Scientist: The target is a PEP-utilizing enzyme from Haloplanus, possibly just one domain of it.

Target sequence: MAEGFHYTGASIINGTSASTGRATGYAHCVEVDLPEGDRLRFEHIHGVENIQEGDIVVMPDLLPAMCEWVDDADGFVVYGEERLTGRGSTYARQLEIPAVIDCPDIQSKVSTGDVLTVDCNAQWVLIHDQETS

Starting minibinder: RSRSQLALKSFRFVFRMFVEDYRRTGELDLEELRMLRDNFRRTREKLKQAGVRIDDDDFDRVDELFERLESDPGVLDEAIEAFEEIYRKYKR

Computed backbone of the complex, before any changes:
């Protein structure tokens, strides 16, 4: 955490870079309705149809059925268990979309509409403060 | 950044995963196939909306092969080849 810089509302969530590049956009947090103990399937993921061009999609995993919806995104944050050799990481690399994975804490800190920067060089997600309105 | 290129790459990835799943399990999941076919149709529409001049015969052939695939897994290699021809033709 960059505690020495007082940027009101600014937060840094460290992760692992699955691809290269940097992107800034509005967060779109998919909604997840997964009963405890169940395996995540596409039927448990909601809101993908509302992804807008240029969004940073925040999701538990990138399932194949989600791909037609997320190809308009400028970046990904994957907060579930994802490996660098996994399907979501491979998708991000092949489409050249900046993606940071291994971010389990992001669910409690980001809401749809927040401004995020996915920075694969720094291996973090920056949550920008929007309170100066 | 070309949205038609992203749509093609995205569909190709999904189709490749579908094929890998089939080859691994020996089972062709009909629900996944129908979703794949819908994705292909949406990919076709995204190309048109981006102003890409597409040859309808090429895309109709792939759609027909996906339909046949519902009852005949033996056409899978033909479907792969037909789509890869589209990918090479339109990926720029």
């Amino acid at each position: 955490m960059a505690e020495g810089f007082h940027y009101t509302g600014a937060s840094i969530i460290n992760g692992t870079s699955a691809s290269t590049g940097r992107a800034t956009g509005y967060a779109h947090c998919v909604e997840v309705d997964l009963p405890e103990g169940d395996r995540l399937r596409f039927e448990h993921i909601h809101g993908v149809e509302n992804i807008q061009e240029g969004d940073i999609v925040v999701m538990p995993d990138l399932l194949p059925a989600m791909c037609e919806w997320v190809d308009d995104a400028d970046g990904f944050v994957v907060y579930g268990e994802e490996r660098l050799t996994g399907r979501g990481s491979t998708y991000a690399r092949q489409l050249e979309i900046p993606a940071v994975i291994d971010c389990p804490d992001i669910q409690s800190k980001v809401s749809t509409g927040d401004v995020l920067t996915v920075d694969c060089n720094a291996q973090w997600v920056l949550i920008h403060d929007q309170e100066t309105s | 950044r070309s949205r038609s290129q992203l749509a093609l790459k995205s569909f190709r990835f999904v189709f490749r995963m579908f094929v890998e799943d089939y080859r691994r399990t020996g089972e062709l999941d009909l629900e996944e196939l129908r979703m794949l076919r819908d994705n292909f149709r949406r990919t076709r529409e995204k190309l048109k909306q981006a102003g890409v001049r597409i040859d309808d015969d090429d895309f109709d052939r792939v759609d027909e092969l996906f339909e046949r695939l519902e009852s005949d897994p033996g056409v899978l290699d033909e479907a792969i080849e037909a789509f890869e021809e589209i990918y090479r033709k339109y990926k720029r």

Colleague: All structures and changes in binding here are computed, not measured.

Scientist: Suppose the binder carried R3Q+F13W. Would it be predicted to bind more poorly than the starting design?

Colleague: Yes, far more poorly. On binder helix 1, R3 forms salt bridges with target E53 and D74 and a hydrogen bond to the D72 backbone. Neutral glutamine only grazes D72. W13 keeps much of the packing of F13 and adds a hydrogen bond to target T90, so the lost charge is the likelier cause, though neither substitution is isolated.

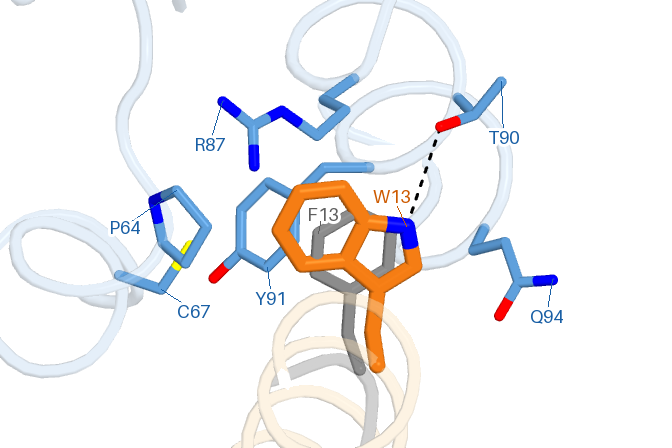
F13W near target R87, T90, Y91 and Q94, with the old side chain gray, the new one orange and target residues blue. In every panel, a dashed line is a polar contact in that particular model; the discussion ignores those that don't recur across predictions.

Scientist: Evaluate F13Y+K46N against the best design so far, still the starting one: better, worse or equivalent?

Colleague: A much worse binder is predicted, with no reliable placement on the target. F13 normally rests against target R87, T90, Y91 and Q94, while K46, on helix 2, bonds to target D71 and the E68 backbone. Asparagine is shorter than lysine and uncharged, which may matter beside these acidic residues.

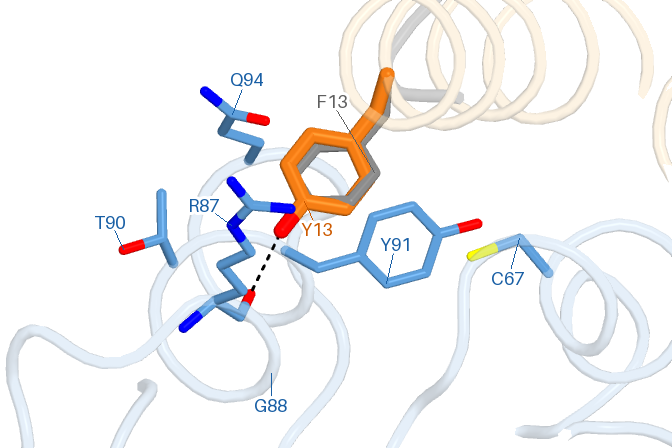
F13Y with target R87, T90, Y91 and Q94.

Scientist: Does R24K+K46S make the modelled association less stable?

Colleague: Yes, much less stable, and the binder's position is again uncertain. R24K keeps a positive charge, as before potentially unfavorable near target R87, whereas serine cannot replace the salt bridge from K46 to target D71. I suspect position 46 more.

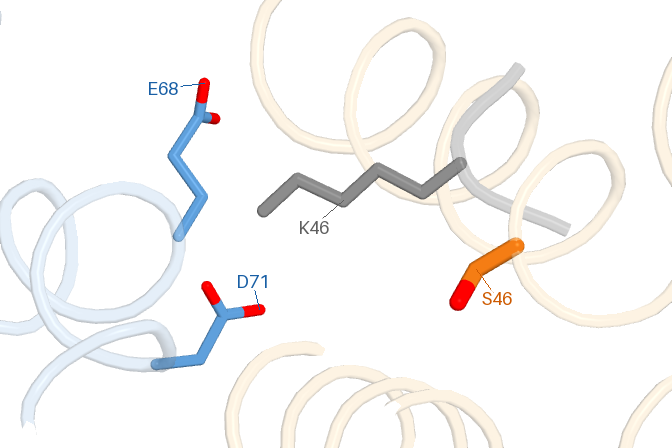
K46S with target E68 and D71.

Scientist: What consequence does M35I+D38S have for binding?

Colleague: Predicted binding becomes stronger. On helix 2, I35 retains methionine's contact with target A65 but loses F42. D38 has no steady partner, whereas S38 hydrogen-bonds to target E68, and binder K46 gains a salt bridge to target D72. Removing a negative charge beside an acidic surface plausibly helps, though the substitutions share the credit. Both carry forward into the best design so far.

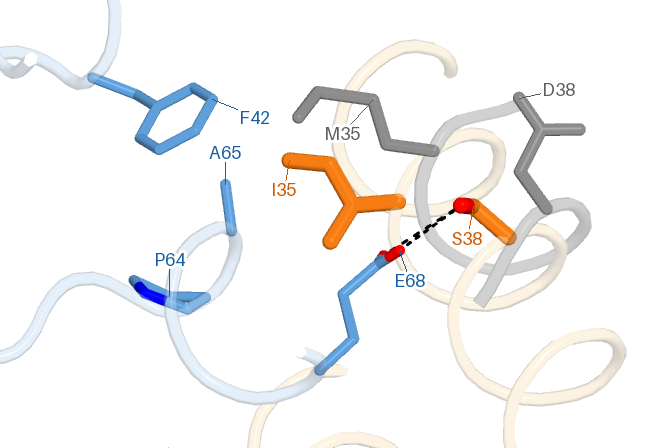
M35I+D38S with target F42, A65 and E68.

Scientist: Suppose we add K9G+S38L. Would the binder be a poorer one?

Colleague: Yes, a much poorer one in the prediction. Binder K9 lies against target L95, which glycine scarcely reaches, and leucine cannot make the hydrogen bond from S38 to target E68. Binder F13 also loses target Q94. Glycine may additionally loosen helix 1.

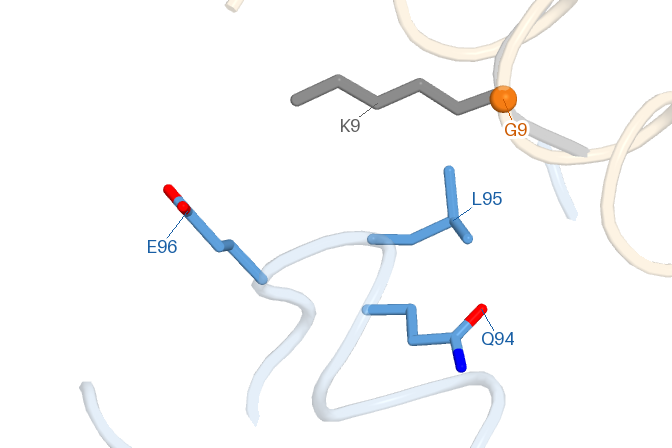
K9G with target Q94, L95 and E96.

Scientist: How does A7S+M17V compare: better, worse or equivalent?

Colleague: Much worse for predicted binding, and the contacts hardly explain it. Binder position 7 only brushes target D71 either way, and V17 actually makes more contact with target R87 than M17 does here. The S38 hydrogen bond to target E68 disappears. Both new residues favor helices less than the old ones, which might contribute.

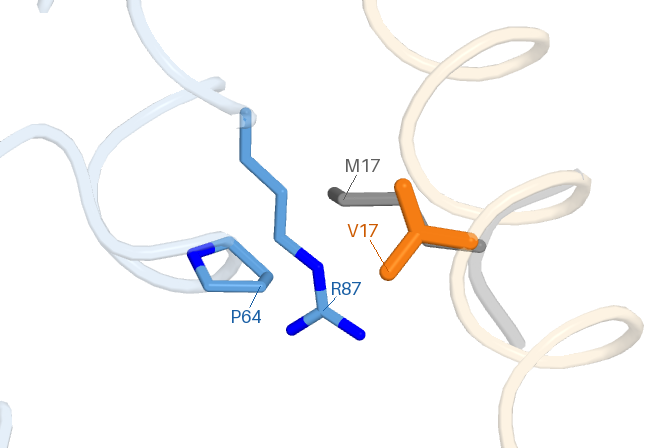
M17V with target P64 and R87.

Scientist: Does L6I+I80Y destabilize the association?

Colleague: No, it is predicted to become more stable. Binder position 6 shifts its packing from target L95 to D71. That aspartate gains a hydrogen bond from binder S10 and a salt bridge from R42, while losing the one from K46. Position 80, on helix 4, has no steady target contact before or after. Helix 1 may sit better, but an indirect effect of Y80 is possible. Both join the best design so far.

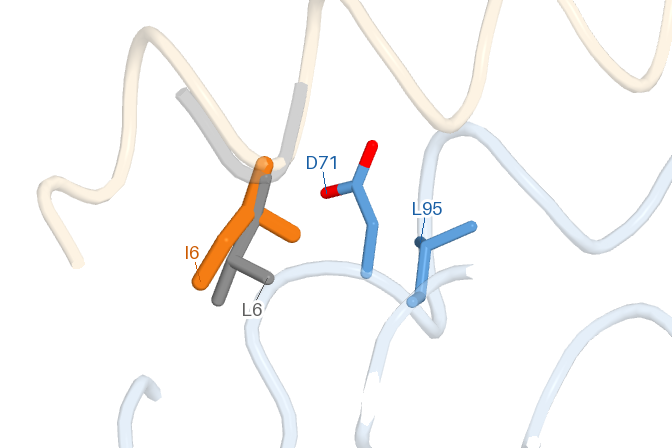
L6I with target D71 and L95.

Scientist: What does A7V+R24H do to binding?

Colleague: It weakens it in the prediction. Like alanine, V7 is barely in contact with target D71. H24 removes the charge clash with target R87, which ought to help, and binder R1 gains a hydrogen bond to the target L95 backbone. But binder R3 moves to salt bridges with target D71 and D72, giving up its D74 bridge, D72 backbone bond and E53 packing. That may be a poor trade.

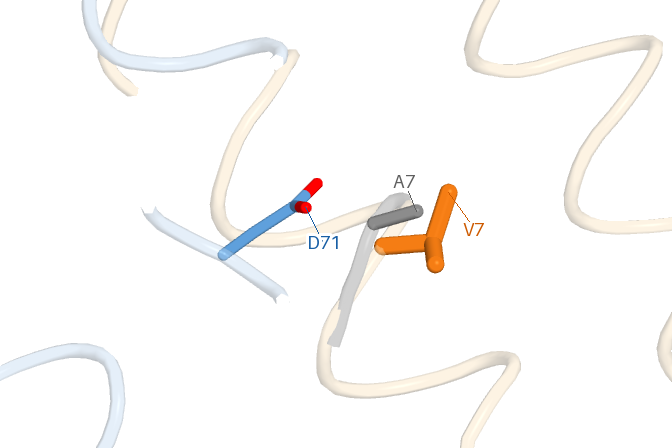
A7V with target D71.

Scientist: With R1I+F13H present, would this be a poorer binder?

Colleague: Yes, it is expected to be far poorer, and no dependable complex emerges. R1, at the binder's tip, only skims target E96, while F13 is central to the packing around target Y91. Smaller, more polar histidine may fill that site badly, although R1I also removes a positive charge.

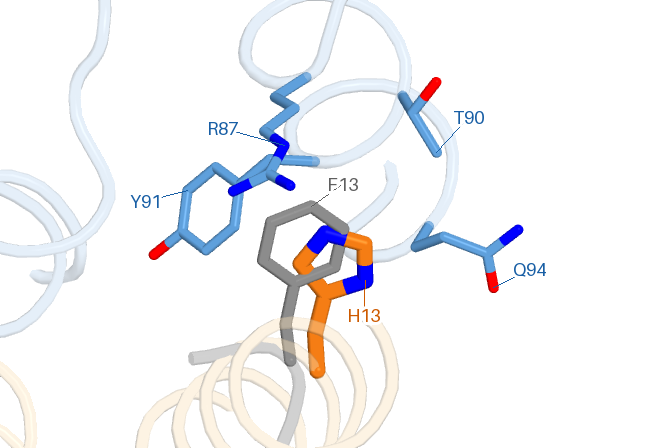
F13H with target R87, T90, Y91 and Q94.

Scientist: Evaluate D21E+R42K: better, worse or equivalent?

Colleague: A worse binder is predicted, although both charges are conserved. Binder D21 pairs with target R87, but the longer glutamate finds no steady partner. K42 keeps arginine's contacts with target E68 but loses the salt bridges to D71 and D72. Binder K46 regains D71 as S10 loses its hydrogen bond there. Geometry seems to matter as well as charge, and arginine's broad tip can span neighboring carboxylates more readily than lysine's.

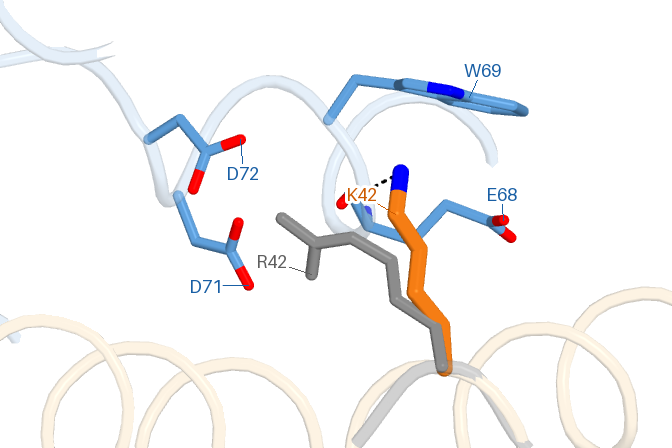
R42K with target E68, W69, D71 and D72.

Scientist: Is the association less stable with R3Y+A7R?

Colleague: Yes, far less stable as modelled. Y3 loses all of arginine's contacts with target E53, D72 and D74. R7 forms new salt bridges to target D71 and D72, but binder S10 and R42 lose their bonds to D71, and binder D21 parts from target R87. An arginine at 7 seems to compete for existing partners without replacing R3.

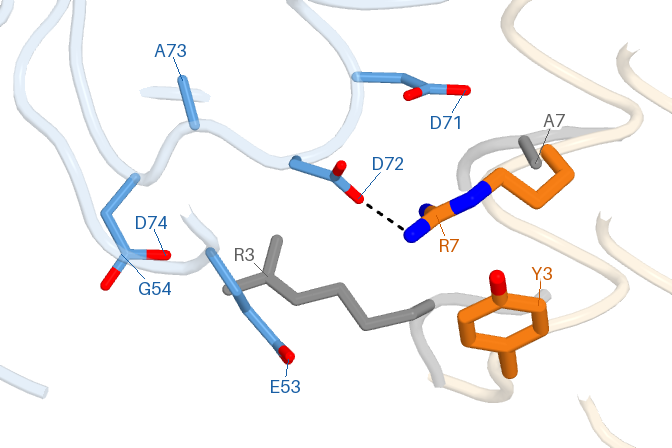
R3Y+A7R with target E53, D71, D72 and D74.

Scientist: What consequence does R3I+F13Y have?

Colleague: Predicted binding becomes much weaker. I3 has no lasting contact with the target's acidic patch, and binder S10 and R42 again lose their bonds to target D71. Y13 preserves the packing of F13 and adds a hydrogen bond to the target R87 backbone. That points toward the loss of R3, without proving tyrosine harmless.

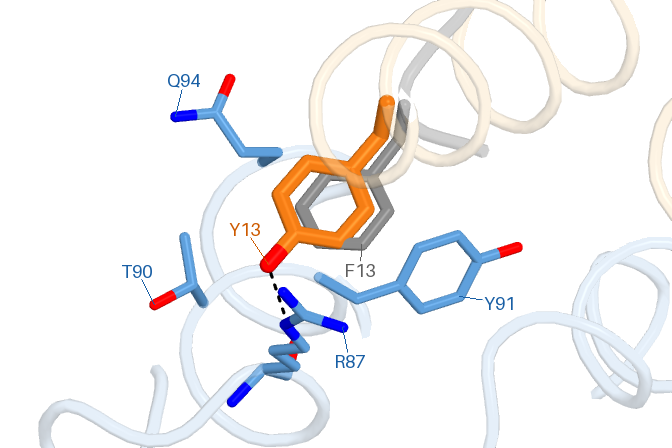
F13Y with target R87, T90, Y91 and Q94.

Scientist: Suppose R1Q+K46E were present. Would binding suffer?

Colleague: Yes, severely according to the prediction, which cannot place the binder with confidence. R1 has only its glancing contact with target E96 to lose, but K46 here pairs with target D72. Glutamate would put a negative charge beside that aspartate, so repulsion is a reasonable explanation.

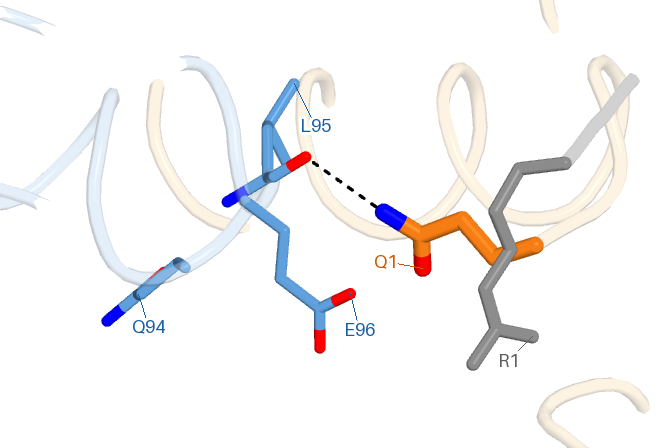
R1Q with target Q94, L95 and E96.

Scientist: Is V14M+M17D better, worse or equivalent?

Colleague: Much worse in predicted binding. M14 touches target P64 and C67 just as valine does, and D17 trades methionine's packing against target R87 for a salt bridge. Elsewhere, binder R42 and K46 lose their bridges to target D72, and S10 its hydrogen bond to D71. Aspartate is a poor helix former and costly to shield from water, which may outweigh the new pairing.

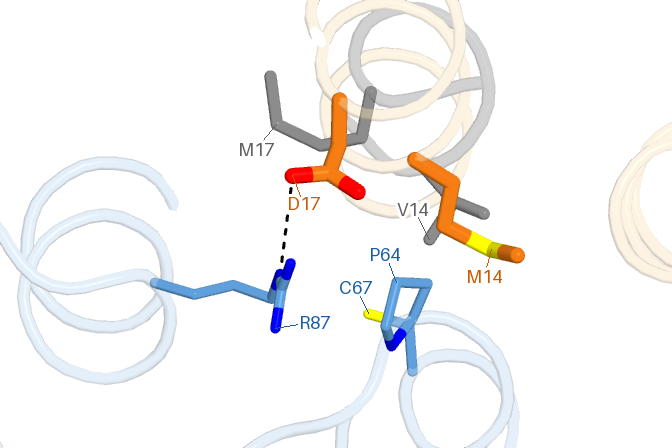
V14M+M17D with target P64, C67 and R87.

Scientist: Does I35H+N39H make the association less stable?

Colleague: No, the computed association becomes more stable. H35 keeps target A65 and recovers F42, while H39 adds target C67 to asparagine's contact with E68. Binder R42 now lies against target W69, and K46 takes over its bridge to D71. Binder F13 loses target R87, and binder E31 comes near the like-charged target E43. The histidine rings may fill this partly polar surface better, though their contributions are not separated. Both are kept in the best design so far.

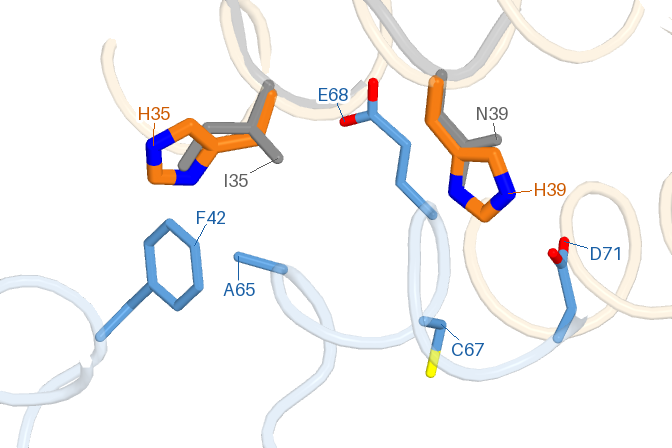
I35H+N39H with target F42, A65, C67 and E68.

Scientist: What consequence does S10Y+D21Q have for binding?

Colleague: It is predicted to become far weaker, with no trustworthy binding arrangement. Binder S10 fits closely against the target, hydrogen-bonding to D71, Y91 and the C67 backbone, so tyrosine is probably too bulky. Q21 also lacks the charge that pairs D21 with target R87.

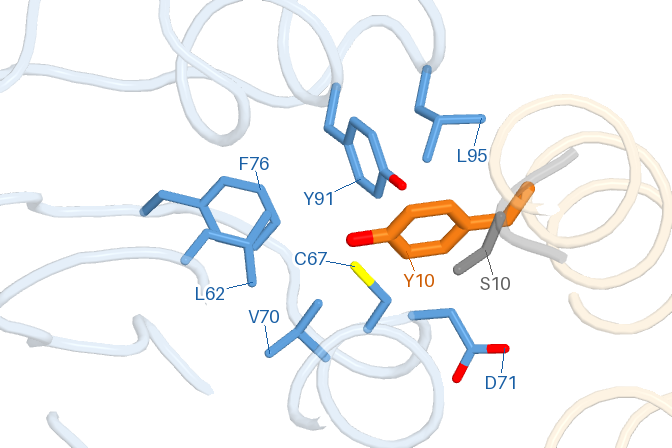
S10Y with target C67, D71, Y91 and L95.

Scientist: Which design comes out best overall?

Colleague: The one carrying L6I+M35H+D38S+N39H+I80Y relative to the start. It has a confidently modelled interface and is predicted to bind far better than the starting design.

Its sequence is: RSRSQIALKSFRFVFRMFVEDYRRTGELDLEELRHLRSHFRRTREKLKQAGVRIDDDDFDRVDELFERLESDPGVLDEAYEAFEEIYRKYKR

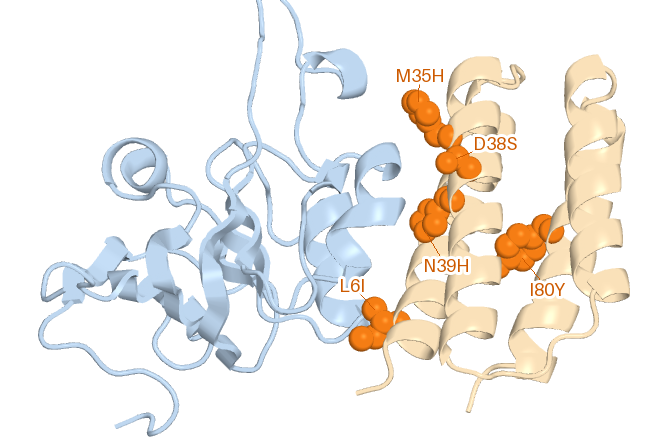
The whole final complex, with the target pale blue, the binder pale orange and side chains that differ from the start as orange spheres.

Scientist: So what does this target want from a binder?

Colleague: The predictions favor well-placed positive charges against its acidic surface: binder R3 toward target E53 and D74, and R42 and K46 toward D71 and D72. On helix 1, they favor a small hydrogen-bonding serine at 10, phenylalanine at 13 against target T90, Y91 and Q94, and aspartate at 21 for target R87. Binder I6, K9, V14 and M17 supply the surrounding packing. On helix 2, they favor histidines at 35 and 39 over target F42, A65, C67 and E68, and serine at 38 to bond with E68.

The predictions argue against removing the charge at binder positions 3 or 46, adding bulk at 10, putting glycine at 9 or shortening methionine 17. Even swaps that conserve charge can lose partners, and a new salt bridge may cost existing ones. Because the substitutions all come in pairs, these preferences for individual positions remain inferences.